The target is a bacterial adenine methyltransferase.

Target sequence: MNAALFSSKKMDYCTPQAFFDALNREFHFTLDAAATAKSAKCPAYYTPETDGLKSPWKVAEGAVFCNPPYGREVGKWVRKAYEEAQGGATVVLLIPARTDTTYFHDYIYGKAEIRFIRGRLRFTDEEGNAYAPAPFPSMVVVYNGEKEVQT

Starting minibinder sequence: MSKEEKLEKKVEKALKLFREWMVREAAKILEEDPEKTELDTDKFFRMVEEKMKEVGITEEEYRETKDEVYGVAMEIGMPIWFQLAAIRKERAKQ

A model of the two together, with the target as the first chain:
Amino acid sequence: MNAALFSSKKMDYCTPQAFFDALNREFHFTLDAAATAKSAKCPAYYTPETDGLKSPWKVAEGAVFCNPPYGREVGKWVRKAYEEAQGGATVVLLIPARTDTTYFHDYIYGKAEIRFIRGRLRFTDEEGNAYAPAPFPSMVVVYNGEKEVQT
Amino acid sequence: MSKEEKLEKKVEKALKLFREWMVREAAKILEEDPEKTELDTDKFFRMVEEKMKEVGITEEEYRETKDEVYGVAMEIGMPIWFQLAAIRKERAKQ
Repeated sequence: MNAALFSSKKMDYCTPQAFFDALNREFHFTLDAAATAKSAKCPAYYTPETDGLKSPWKVAEGAVFCNPPYGREVGKWVRKAYEEAQGGATVVLLIPARTDTTYFHDYIYGKAEIRFIRGRLRFTDEEGNAYAPAPFPSMVVVYNGEKEVQT
Repeated sequence: MSKEEKLEKKVEKALKLFREWMVREAAKILEEDPEKTELDTDKFFRMVEEKMKEVGITEEEYRETKDEVYGVAMEIGMPIWFQLAAIRKERAKQ
């Protein structure tokens, strides 16, 4: 009965603008790898149609920001970020702080700078209206562009 | 049916059971504990694991699928949690 009060309608979980602005002061983002025209935080961005997973993340200046969809494909986005960083991109991911996943151990732990976010982020809709605090903790994963690896 | 197709069917069933649980949990919180403001993240993911076991996902299959299943579970649970918070905020105005 009360279960009928809840819908399965898909919702967008956009990065809070103040949180993005703080990172942007440090990294100077020029590409938003997973966005829509309405949610994009950067002048250049990929959408579901242009598909950041299949597109290059190399930028002439600055860094790549990625707040990917948190669904089935989160691990693919983490791998993509890692691989683009191996090619020289500086990439900053915002993802749930799950340390027991395969992609955490394969692509993050020992391979990136990890910044665990104190408390719970308030993601927004596309208009910037904040939701309640997220039901999970977040982390920022920083891949500093990989120069040629010396053996 | 291939082994991969059988596993995908188990995963779909587990996520359906998880969705049902999450809706019931949200409704229960709304009715029984209107002051609750914190979701137990460990309980959330433990329940995903329990539903995977319930439908017969083996330990090996679990290790192969848990990342994707957890991701889909978050897609299921986030809107339900945010709708609960919105309902409570609206009721608090009354």

All structures and outcomes here are computed from models of the binding interface, not measured.

What happens when the binder's D at position 67 becomes Y?

Prediction: Computed binding goes down sharply. In the starting design, D67 on helix 3 touches target T101, T102 and Y103 and hydrogen-bonds to the latter two. With Y, the binder cannot be placed reliably, suggesting that a bulky ring cannot replace this small polar anchor.

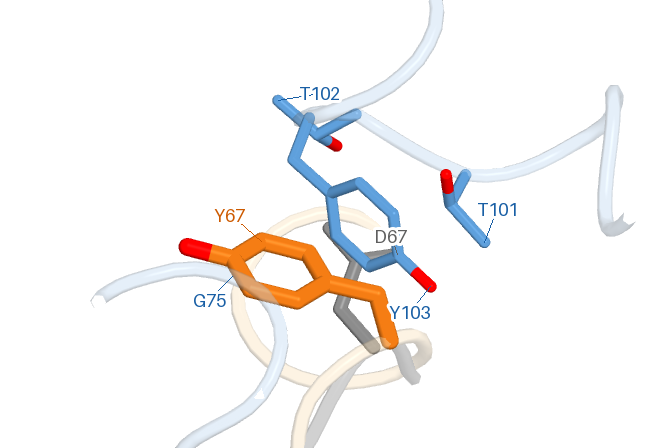
D to Y at position 67, with the old side chain gray, the new one orange, and target residues including T101, T102 and Y103 blue. The close-ups each come from a single predicted structure, whose polar contacts are dashed; some don't hold up in repeat predictions, and the text doesn't count them.

How does the starting design respond to G to W at position 71, on helix 3?

Prediction: It is expected to be a weaker binder. Binder G71 only grazes the target, whereas W presses against target Y70, G71, V74, P96 and Y103. The binder shifts and loses contacts elsewhere, including that of its F45 with target R98, probably to make room for the ring.

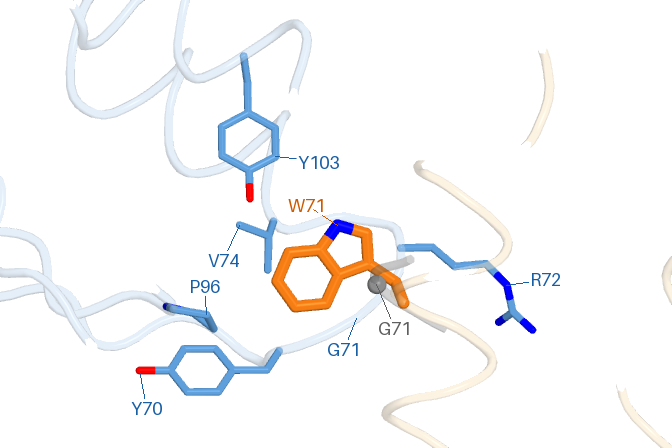
G to W at position 71, with target Y70, G71, V74, P96 and Y103.

What about G to L at position 71?

Prediction: Computed binding falls far below that of the starting design, and no reliable bound arrangement emerges. Both replacements suggest a tight spot suited to glycine, although size alone does not explain why L fares worse than W.

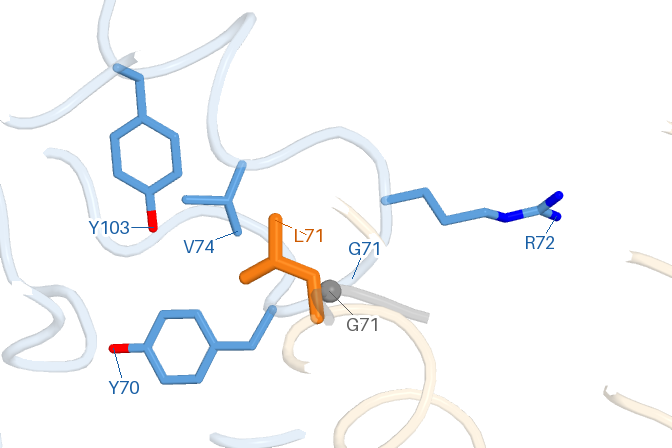
G to L at position 71, with target Y70, G71, R72, V74 and Y103.

Does R to M at position 91, late in helix 3, matter?

Prediction: Computed binding is essentially unchanged. R only brushes target L5, and M finds no lasting partner, so this position appears peripheral.

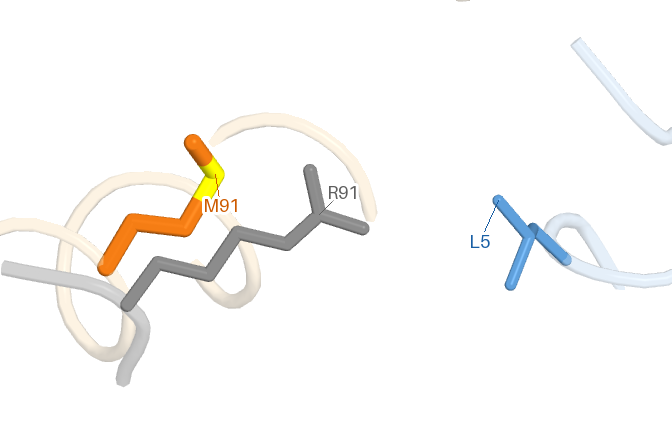
R to M at position 91, with target L5.

What does T to Y at position 41, on helix 2, do?

Prediction: Expected binding stays about level. T skims target P135, F136 and P137, while Y rests against the latter two. Binder Q83 loses a hydrogen bond to target S7 and binder L84 leaves target F6, which may offset the added contact.

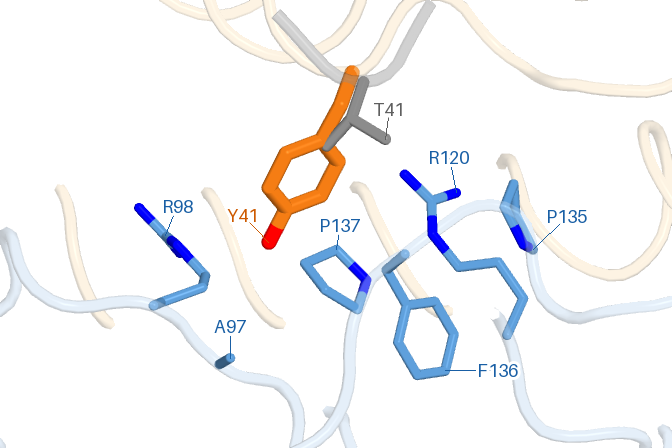
T to Y at position 41, with target P135, F136 and P137.

How does K to N at position 66, on helix 3, fare?

Prediction: Computed binding goes down. Both residues hydrogen-bond to the backbone of target D100, and contacts elsewhere are both gained and lost. Removing a positive charge near that acidic residue may be the cost, but the contacts do not settle it.

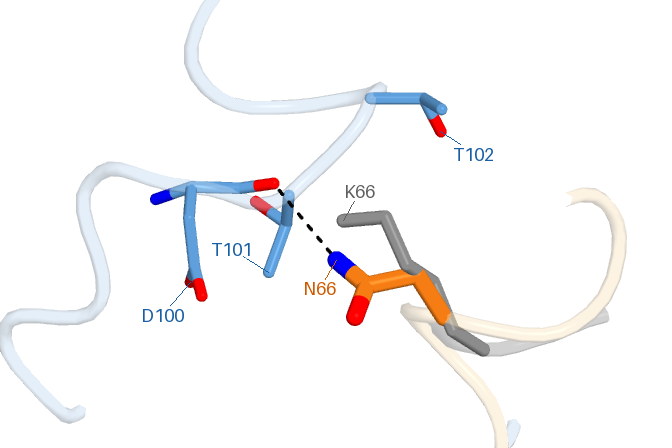
K to N at position 66, with target D100, T101 and T102.

And T to F at position 41?

Prediction: This design is expected to bind about as well as the starting one, which remains the best design so far. F lies against target R98, F136 and P137, where T made little contact. As with Y, extra aromatic contact here brings no clear benefit.

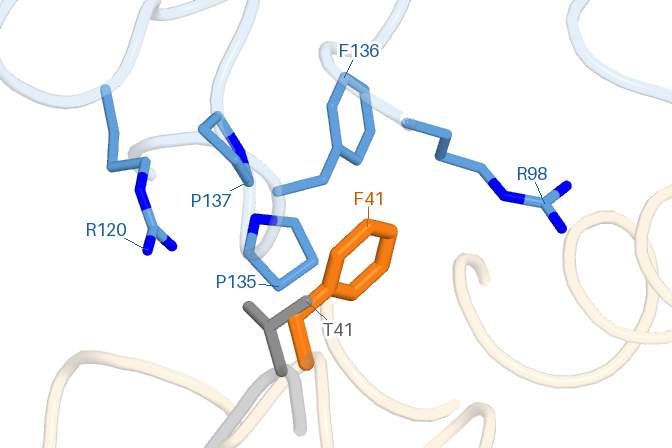
T to F at position 41, with target R98, F136 and P137.

What follows from P to N at position 79, within helix 3?

Prediction: The design is expected to be a much stronger binder. P simply rests against target M11. N keeps that contact and hydrogen-bonds to the backbone of target K9 and M11, while binder G71 gains a backbone hydrogen bond with target G71. A polar residue probably suits the target's loop, and removing proline may also relax the helix. This becomes the best design so far, and N79 carries forward.

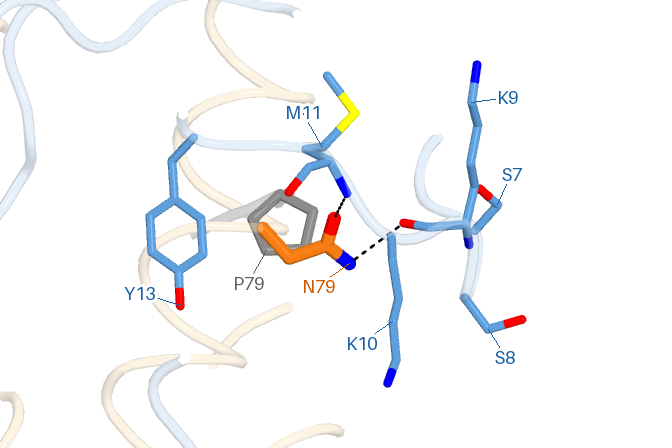
P to N at position 79, with target K9, M11 and Y13.

With N79 in place, what does V to G at position 72 do?

Prediction: Computed binding goes up. On helix 3, V sits against target G71 and R72, which G hardly reaches. Binder L15 now meets target R72, although some hydrogen bonds elsewhere disappear. Removing bulk may let this target loop settle more comfortably. The best design so far now carries N79 and G72.

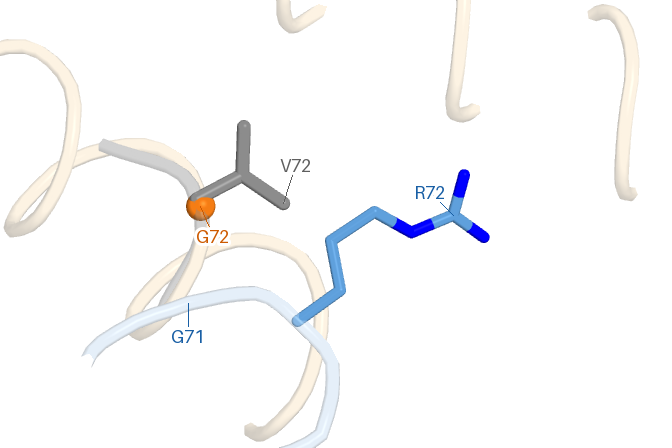
V to G at position 72, with target G71 and R72.

What if that design takes N to S at position 79?

Prediction: Computed binding holds steady. N hydrogen-bonds to the backbone of target K9 and touches target M11, whereas S bonds through its own backbone to target Y13. Their similar showing suggests that replacing proline matters more than any particular bond. N79 stays.

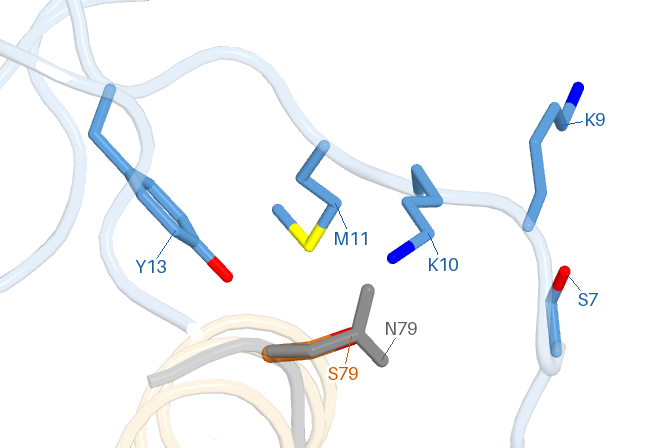
N to S at position 79, with target K9, M11 and Y13.

How about L to E at position 39, in a binder loop?

Prediction: A weaker binder is expected. L nestles against target P135 and F136, while E only grazes target R120. Binder F44 and F45 also lose touch with target F136. A charged side chain seems poorly matched to this hydrophobic patch, and L39 is kept.

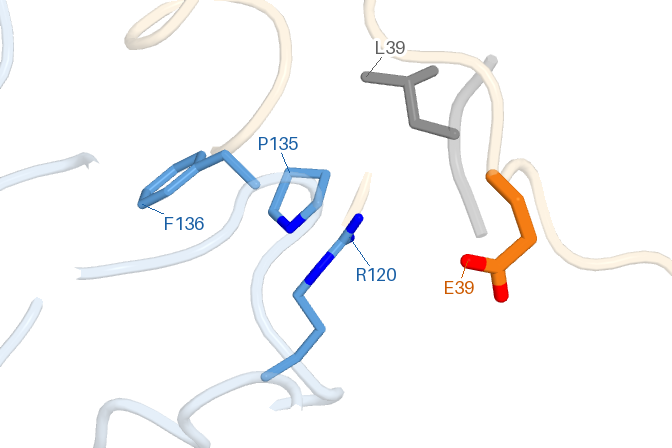
L to E at position 39, with target R120, P135 and F136.

What is the effect of Y to E at position 70, on helix 3?

Prediction: Computed binding rises. In the best design so far, Y makes only glancing contact with target R98, D100 and T101. E forms a salt bridge with R98, which apparently outweighs lying near the negative D100. E70 carries forward alongside N79 and G72.

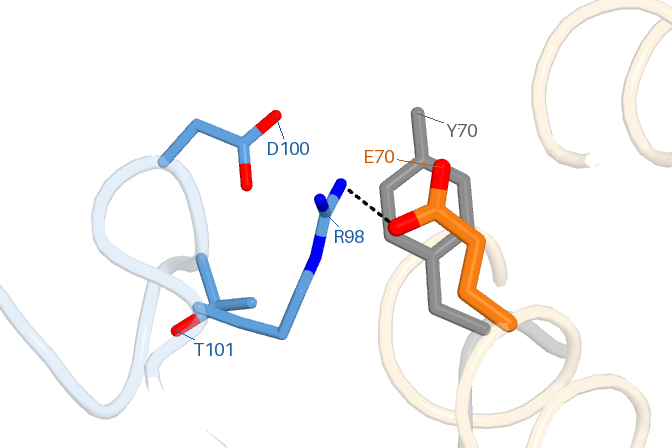
Y to E at position 70, with target R98, D100 and T101.

Does E to D at position 68, on the same helix, change anything?

Prediction: Expected binding is much the same. The shorter acid preserves both the contact and the salt bridge with target R72, so either length seems to serve. E68 remains.

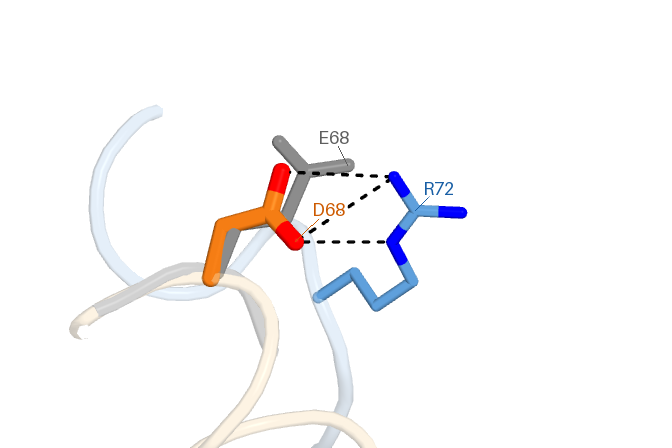
E to D at position 68, with target R72.

What comes of E to Y at position 8, on helix 1?

Prediction: Computed binding hardly moves. Y gives up the salt bridge to target R72, but binder E12 forms one instead, plausibly compensating. The mutation is not kept.

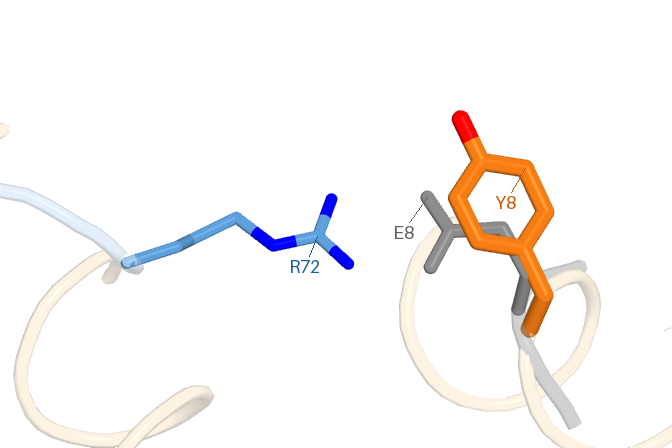
E to Y at position 8, with target R72.

Where does I to N at position 87, on helix 3, lead?

Prediction: The design is expected to bind on a par with the best design so far. I leans on target L5 and F6, while N hydrogen-bonds to the backbone of L5. The exchange appears roughly even, and I87 stays.

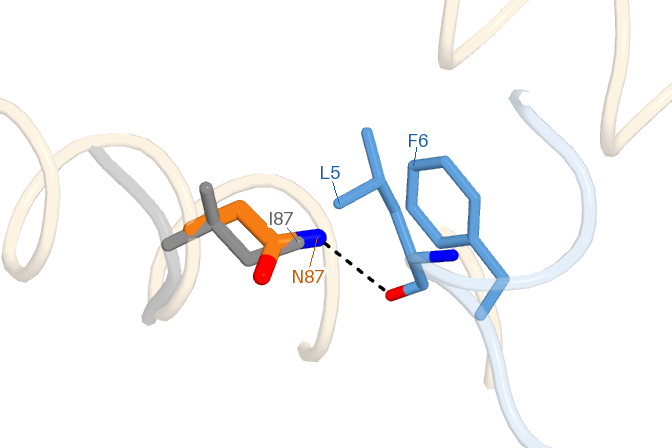
I to N at position 87, with target L5 and F6.

The best design overall combines P to N at position 79, V to G at position 72 and Y to E at position 70. It is expected to be a much stronger binder than the starting design.

Final sequence: MSKEEKLEKKVEKALKLFREWMVREAAKILEEDPEKTELDTDKFFRMVEEKMKEVGITEEEYRETKDEVEGGAMEIGMNIWFQLAAIRKERAKQ

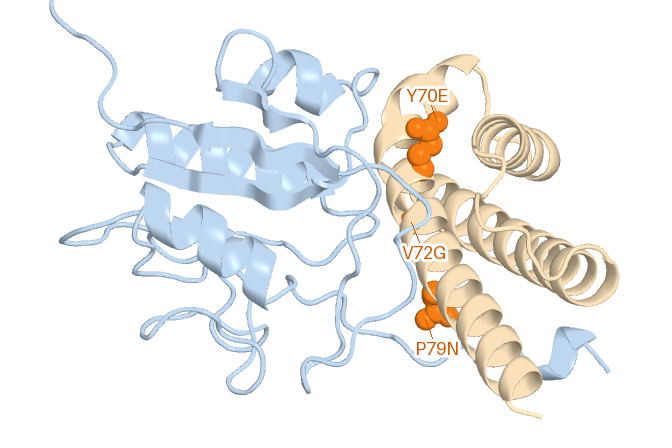
The final complex, with the target pale blue, the binder pale orange and the side chains that differ from the start as orange spheres.

The predictions favor a binder whose helix 3 carries most of the interface. Its polar positions do best with D at 67 to hydrogen-bond to target T102, E at 70 to pair with target R98, and K at 66 near target D100. Either acid serves at 68, facing target R72. Glycine is favored at 71 and 72, beside the target loop from Y70 to R72, and a small polar residue, N or S, at 79.

The modelled interface also covers hydrophobic patches. Binder L39, F44, F45, M74, M78, W81 and F82 gather around target P135 and F136, while binder V23, A26, I80 and I87 meet target F6. Of these, only 39 and 87 are varied: 39 prefers L to E, while 87 tolerates N.

The predictions argue against a bulky ring at 67, large side chains at 71, proline at 79, an acid at 39 and replacing K with N at 66. They give no reason to add aromatic bulk at 41 merely for more contact.